Student: The target is a bacterial protein known as small hydrophilic protein, with this sequence: MSGYSKEKADKLIAQHEANAAKIQQEADDLNTSGGTHPGKNAEVAELERDAQRARDKAAAVKELKKHHGD

The starting binder is a nanobody: QVQLVESGGGLVQAGGSLRLSCAVSGRTFSRYTMGWFRQAPGKEREFVAGINRSKRTTYVADSAKGRFTISRDNAKNSVYLQMDSLKPEDTALYYCAATNYLLLDEDQFLDNMNYWGQGTQVTVSS

Folding the sequences together gives this model.
């Protein structure tokens, strides 16, 4: 519990947000590609869920920051 | 939904070799960073080896360096762990796992995996 630091939390938030943005860009790129192969919509949905997981991880660290008064 | 299925585990004598395989469902395999992990009875799950999706960079835990090699075959949607010079201490349930993250070092693998296989048992006898 005493291992919390604002600097570590900020770095972790930035990492999760960067991963979320990259995965979201991959979903957007796939969704707008010229191909209409079977399963494209399912692949886009999977990438959207993965981007959301990364955003949720960032939000959890933001909540931890608020809990510590930062 | 992404599914990972490990295979290739078994019983082997110390000094022997095994090759584990992990088959990953769907067309998204090339977008994943892949890791191998293990958990021995009474111990916490630990990182063994990883392979980055975008740069094909590999990572191997200190306990396995020089003995284990991770590789991937995007055409077969598979990742492999070649285990040589096996020791009784390598006995564990071995897991394959995947993430879309671009991971930077080995201590970030365990906490950032999104998908896990059910594991394959490796038992190394003396």
């Amino acid at each position: 519990m005493s291992g919390y630091s604002k600097e570590k939390a900020d770095k972790l938030i930035a990492q999760h947000e960067a991963n979320a943005a990259k995965i979201q860009q991959e979903a957007d790129d796939l969704n707008t590609s010229g191909g209409t192969h079977p399963g494209k919509n399912a692949e886009v949905a999977e990438l959207e869920r993965d981007a959301q997981r990364a955003r949720d991880k960032a939000a959890a660290v933001k909540e931890l920051k608020k809990h510590h008064g930062d | 939904q992404v599914q990972l299925v490990e295979s290739g585990g078994g019983l082997v004598q110390a000094g022997g070799s095994l090759r584990l395989s992990c088959a990953v469902s769907g067309r998204t395999f090339s977008r994943y960073t892949m890791g191998w992990f293990r958990q021995a009875p009474g111990k916490e799950r630990e990182f063994v080896a990883g392979i980055n999706r975008s740069k094909r960079t590999t990572y191997v835990a200190d306990s396995a360096k020089g003995r284990f090699t991770i590789s991937r075959d995007n055409a077969k949607n598979s990742v492999y762990l070649q285990m040589d010079s096996l020791k009784p201490e390598d006995t564990a349930l071995y897991y394959c796992a995947a993430t879309n993250y671009l991971l930077l070092d080995e201590d970030q693998f365990l906490d950032n995996m999104n998908y896990w296989g059910q594991g394959t048992q490796v038992t190394v006898s003396s």

How does it sit on the target?

Tutor: It has no reliably predicted position. All structures and binding outcomes here come from computation, not measurement. Residues are numbered straight along each chain, without an antibody numbering scheme. Each trial alters the best design so far, the incumbent, and is compared with it.

Student: What does Arg27→Tyr, in the binder's CDR1 loop, do?

Tutor: It is predicted to be harmless but brings no gain, so the starting design stays. An aromatic ring replaces a positive charge, and the binder's placement remains too uncertain to assign contacts.

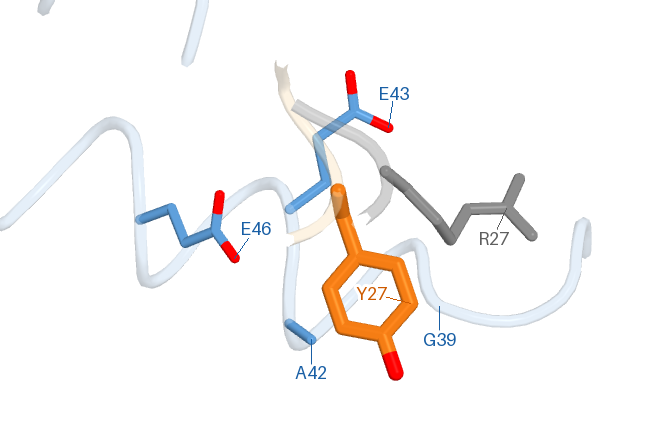
Arg27→Tyr near target Ala42, Glu43 and Glu46, with the old binder overlaid on the new pose, the old side chain gray, the new one orange and target residues blue. Only one of the repeated predictions is pictured each time, with dashes for its possible hydrogen bonds; the description keeps to bonds found in a majority of the models.

Student: And Arg53→Gln + Tyr101→Glu, in CDR2 and CDR3?

Tutor: The modelled interface is about as good as before, and the incumbent stays. This variant does have contacts to describe. Binder Glu101 forms a salt bridge with target Lys57, hydrogen-bonds to His16 and Asn19, and rests against Asn19 and Ala54. Binder Gln53 only grazes target Lys22. The contacts look reasonable and don't explain the lack of gain.

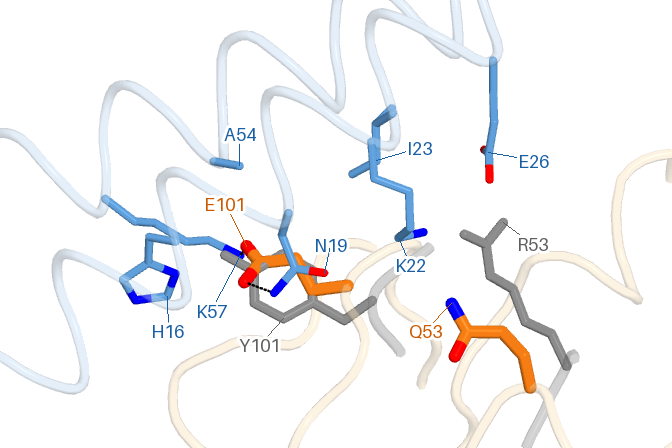
Arg53→Gln + Tyr101→Glu with target His16, Asn19, Lys22, Glu26 and Lys57.

Student: What about Thr28→Ser + Asn100→Ile, in CDR1 and CDR3?

Tutor: The pair is predicted to be harmful and is dropped. One swap removes a methyl group, and the other turns a polar amide into a branched hydrocarbon. With no dependable placement before or after, neither can be singled out.

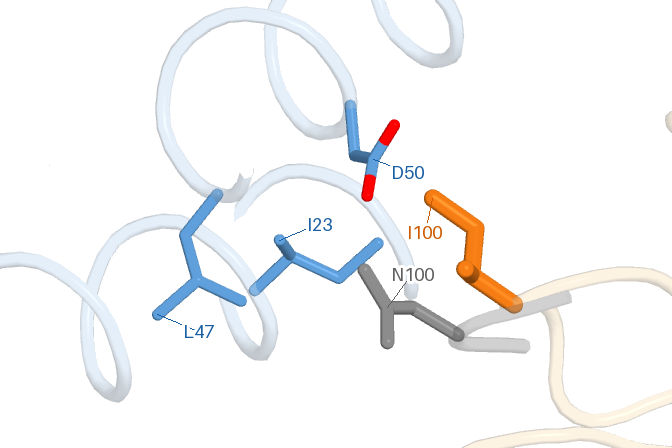
Asn100→Ile with target Ile23, Leu47 and Asp50.

Student: How does Leu102→Asn + Gln108→Glu, both in CDR3, fare?

Tutor: The modelled interface deteriorates. The loop loses a hydrophobic side chain and gains a negative charge, but it still has no settled position, so contacts offer no explanation.

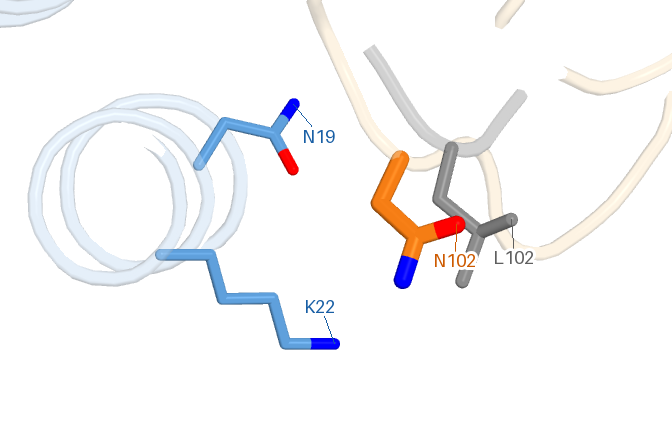
Leu102→Asn with target Asn19 and Lys22.

Student: What happens with Tyr101→Asn?

Tutor: That swap is predicted to be harmful. The placement stays uncertain. Losing the aromatic ring may matter, although the earlier pair containing Glu101 also lacks it and holds level.

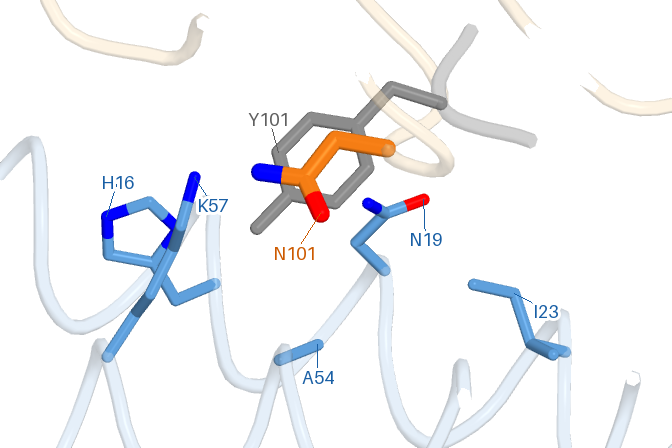
Tyr101→Asn with target His16, Asn19, Ile23, Ala54 and Lys57.

Student: And Arg53→Lys + Tyr101→Asn?

Tutor: Again the modelled interface deteriorates, leaving the starting design as the incumbent. Lysine keeps the positive charge at binder position 53, and this conservative addition neither rescues Asn101 nor settles the binder on the target.

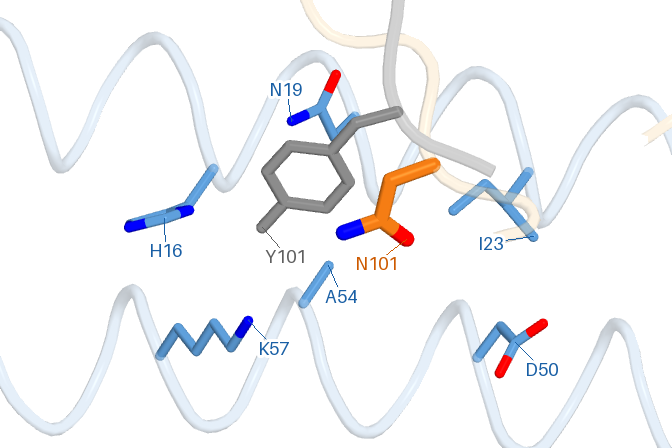
Tyr101→Asn with target His16, Asn19, Asp50, Ala54 and Lys57.

Student: What does Leu102→Thr do?

Tutor: It is predicted to be helpful, and this design becomes the incumbent. The binder now takes a defined position against the target's helices. The backbone of binder Thr102 hydrogen-bonds to target Asn19, and the residue also hydrogen-bonds to target Lys22. A small hydroxyl-bearing side chain plausibly suits these polar neighbours better than leucine. Polarity alone may not suffice, given the earlier Asn102 variant, though that carries a second swap.

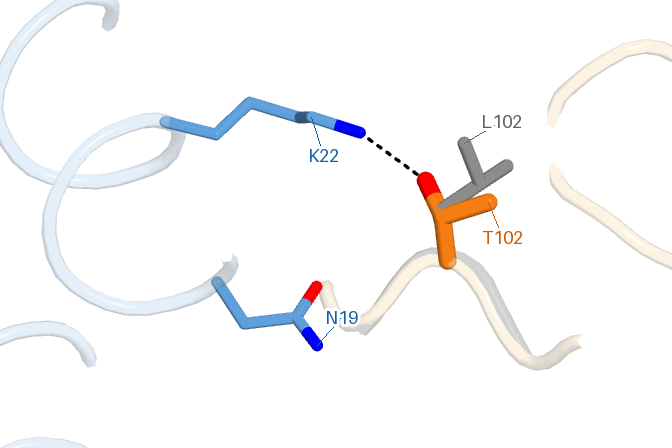
Leu102→Thr with target Asn19 and Lys22.

Student: With Thr102 carried forward, what about Asn100→Tyr?

Tutor: The modelled interface deteriorates sharply. In the incumbent, binder Asn100 lies against target Ile23 and Asp50 and hydrogen-bonds to the latter. With tyrosine, the binder loses its defined position. A bulky, rigid ring probably fits poorly there.

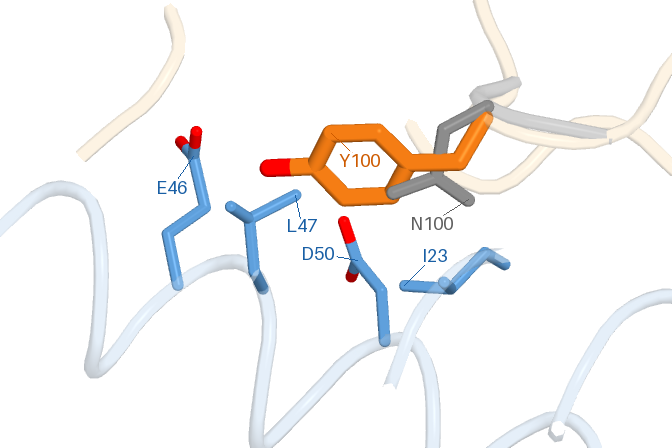
Asn100→Tyr overlaid on the earlier design's pose, with target Ile23, Glu46, Leu47 and Asp50.

Student: How about Thr28→His + Asp111→Trp, in CDR1 and CDR3?

Tutor: Together they are predicted to be very harmful. Binder Thr28 touches target Glu43, while binder Asp111 hydrogen-bonds through its backbone to target Lys57. Both replacements are larger, and the variant cannot be placed reliably. This trial alone cannot say which swap is responsible.

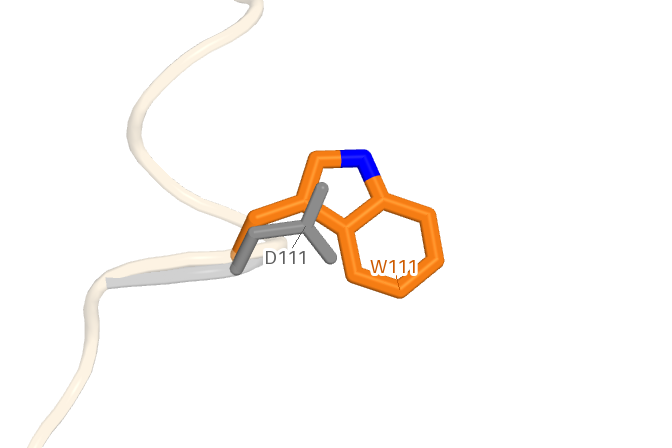
Asp111→Trp overlaid on the earlier design's pose, with no target residue near enough to draw.

Student: What comes of Arg27→Glu?

Tutor: The modelled interface deteriorates badly. Binder Arg27 lies against target His37 and Glu43, with a hydrogen bond to the first and a salt bridge to the second. After the swap, no dependable placement remains. Reversing the charge likely turns attraction to Glu43 into repulsion.

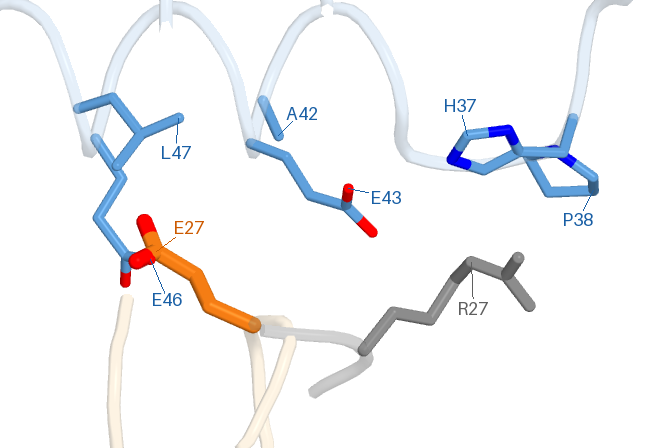
Arg27→Glu overlaid on the earlier design's pose, with target His37, Glu43 and Glu46.

Student: And Asp111→Trp by itself?

Tutor: It is predicted to be harmless, with no clear gain, so it is not kept. Binder Trp111 retains the backbone hydrogen bond to target Lys57, which needs no particular side chain. Elsewhere, binder Asp105 gains a salt bridge with target Lys11. This suggests that the earlier pair suffers from His28, alone or in combination with Trp111.

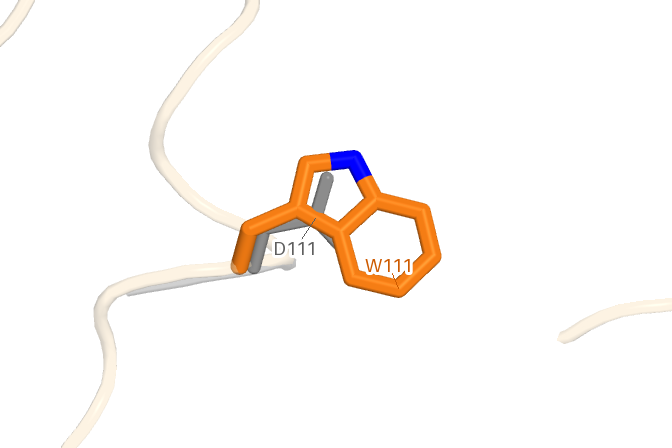
Asp111→Trp, with no target residue near enough to draw.

Student: What does Asn100→Arg do?

Tutor: The modelled interface improves greatly, giving a new incumbent. Binder Arg100 still touches target Ile23 and Asp50, but also reaches Glu46 and Leu47, and forms salt bridges with both Glu46 and Asp50. Its flexible stem can lie along hydrophobic side chains while its broad, positive tip meets the acids, which may be why it fits where tyrosine does not.

Other contacts shift too. Binder Tyr101 trades a hydrogen bond to target His16 for bonds to the target backbone at Asp50 and Ala54. Binder Arg31 moves from target Leu47 to Glu26, and binder Thr28 leaves target Glu43.

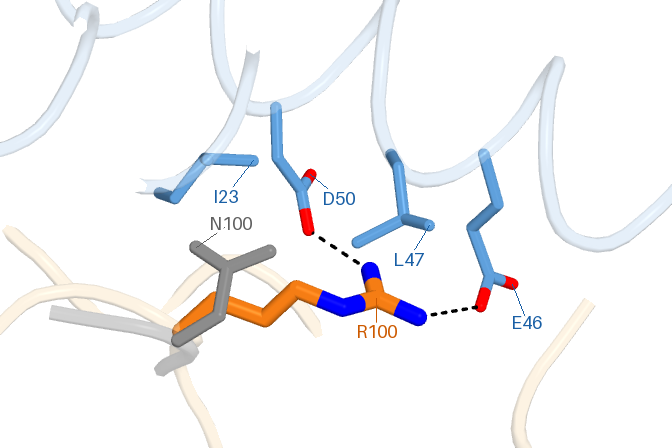
Asn100→Arg with target Ile23, Glu46, Leu47 and Asp50.

Student: The incumbent now has Arg100 and Thr102. What about Tyr101→Ile + Leu104→Ile, both in CDR3?

Tutor: This pair is predicted to be strongly harmful. Binder Tyr101 spreads across target Asn19, Ile23, Ala54 and Lys57, whereas Ile101 touches only Asn19 and loses the bonds to the target backbone. Binder Ile104 keeps leucine's contact with target Gln15 and adds Lys11. Binder Arg31 gains a salt bridge with target Glu26, while binder Thr102 loses its bond to target Lys22. The shrunken footprint at 101 is the likeliest cause, though that swap is not isolated.

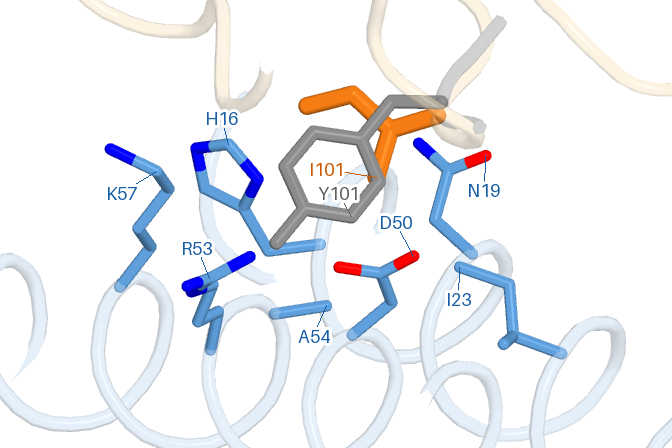
Tyr101→Ile with target Asn19, Ile23, Asp50, Ala54 and Lys57.

Student: How does Tyr32→Ala + Arg100→Leu, in CDR1 and CDR3, turn out?

Tutor: The modelled interface deteriorates severely. Binder Tyr32 hydrogen-bonds to target Glu46, but alanine makes no lasting contact. Binder Leu100 still touches target Ile23 and Asp50, yet cannot form salt bridges. Elsewhere, the binder loses the links from its Arg31, Tyr101 and Asp111 to target Glu26, Asp50 and Lys57 respectively, while its Thr28 picks up target Leu47. Lost charge pairing probably matters, but either swap could contribute.

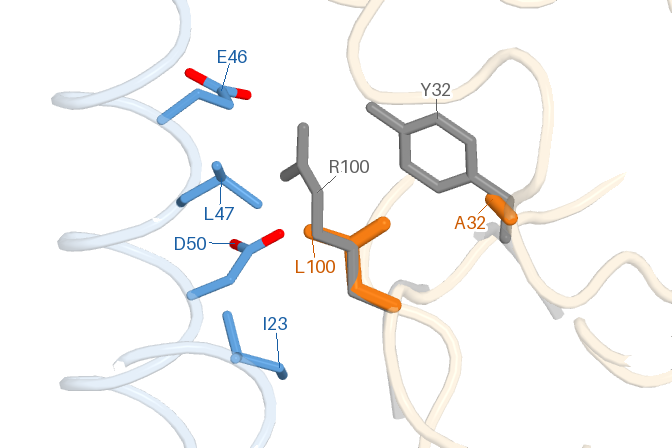
Tyr32→Ala + Arg100→Leu with target Ile23, Glu46, Leu47 and Asp50.

Student: And Arg100→Lys + Tyr115→Trp, both in CDR3?

Tutor: They are predicted to be very harmful, and the binder's position becomes uncertain. In the incumbent, binder Tyr115 sits against target Glu46 and Asp50, the acids that Arg100 engages, and hydrogen-bonds to Asp50. Lysine keeps the charge but lacks arginine's reach and forked tip, while tryptophan adds bulk and removes the hydroxyl. Either could upset this cluster, however conservative the swaps look.

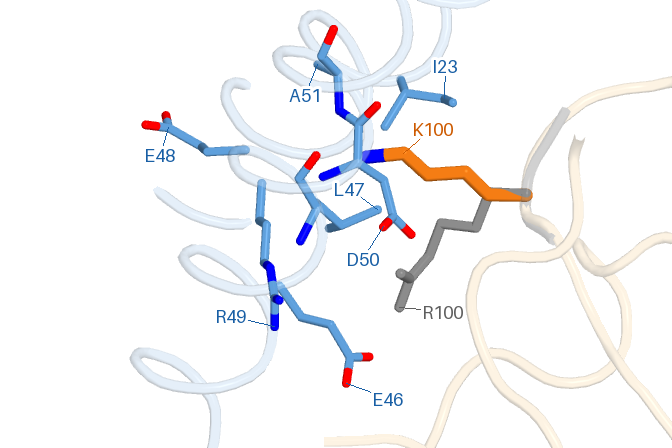
Arg100→Lys overlaid on the earlier design's pose, with target Ile23, Glu46, Leu47 and Asp50.

Student: What about Tyr32→Arg + Leu103→Gln, in CDR1 and CDR3?

Tutor: The modelled interface deteriorates greatly, so the incumbent stands. The swaps replace binder Tyr32, with its hydrogen bond to target Glu46, and binder Leu103, which only brushes target Gln15. The variant has no reliable placement, leaving the cause unclear. Adding a positive charge near an acid does not guarantee a gain.

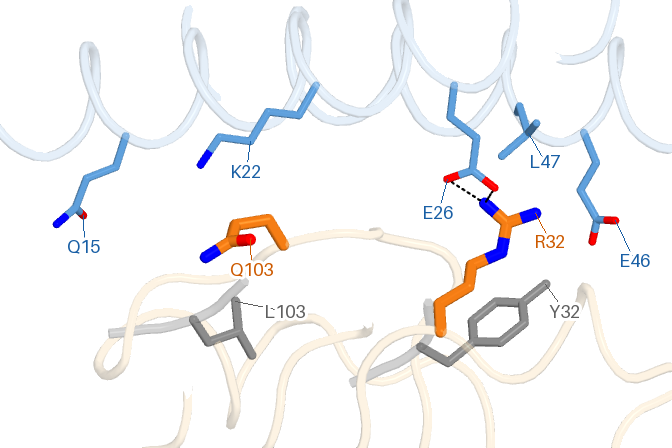
Tyr32→Arg + Leu103→Gln with target Gln15, Lys22, Glu26, Glu46 and Leu47.

Student: What happens with Tyr101→Trp + Gln108→Glu?

Tutor: The pair is predicted to be helpful, and both swaps join the incumbent. Binder Trp101 keeps contact with target Asn19, Ala54 and Lys57 and still hydrogen-bonds to the backbone of Asp50. Its larger ring adds target His16 and Arg53, while giving up Ile23 and the bond to Ala54. Binder Glu108 exchanges glutamine's hydrogen bond to target Gln15 for a salt bridge with Lys8 and contact with Leu12.

Nearby, binder Leu104 gains contact with target Lys8 and Lys11, and binder Thr102 rests against target Gln15 in place of a backbone hydrogen bond. Binder Val2 and Tyr32 lose their bonds to target Glu46. Both the broader ring and the new charge pair could plausibly help, but neither swap appears alone.

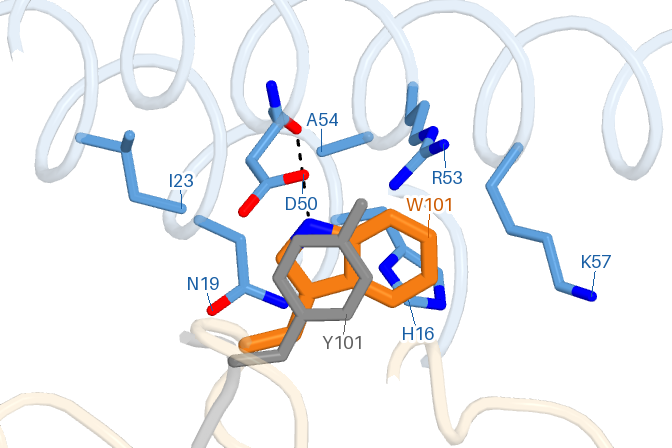
Tyr101→Trp with target His16, Asn19, Asp50, Arg53, Ala54 and Lys57.

Student: Which design is best overall?

Tutor: The one carrying Asn100→Arg + Tyr101→Trp + Leu102→Thr + Gln108→Glu. Its modelled interface is much better than the starting design's and is predicted with confidence. Its sequence is: QVQLVESGGGLVQAGGSLRLSCAVSGRTFSRYTMGWFRQAPGKEREFVAGINRSKRTTYVADSAKGRFTISRDNAKNSVYLQMDSLKPEDTALYYCAATRWTLLDEDEFLDNMNYWGQGTQVTVSS

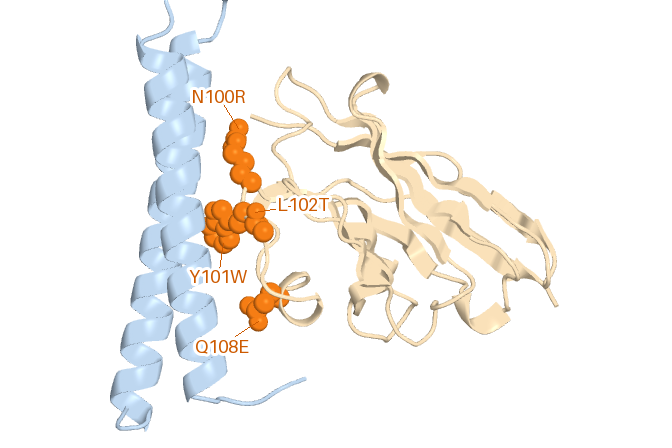
The whole final complex, with the target pale blue, the binder pale orange and side chains that differ from the start as orange spheres.

Student: So what does this target want from a binder?

Tutor: The predictions favor a CDR3 that matches the separate charged patches on the target's helices. The clearest support is for arginine at binder position 100, pairing with target Glu46 and Asp50, and small, polar threonine at 102, beside target Gln15 and Asn19. Between them, position 101 appears to suit a large aromatic ring that can donate a hydrogen bond. Binder Asp105, Asp107 and Glu108 supply negative charge around target Lys8, while binder Leu104 provides a hydrophobic surface against target Lys8, Lys11 and Leu12.

Around this core, binder Tyr115 and Asn112 hydrogen-bond to target Asp50 and Lys57 respectively, and binder Arg27 lies against target His37 and Glu43. Binder Arg31 and Arg53 meet target Glu26, although that Arg53 also sits near the like charge of target Lys22.

The predictions argue against an acid at binder position 27, tyrosine at 100 and asparagine at 101. More tentatively, since the evidence comes from paired swaps, they disfavor histidine at 28, isoleucine at 101, leucine or lysine in place of Arg100, and replacing Tyr32 or Tyr115.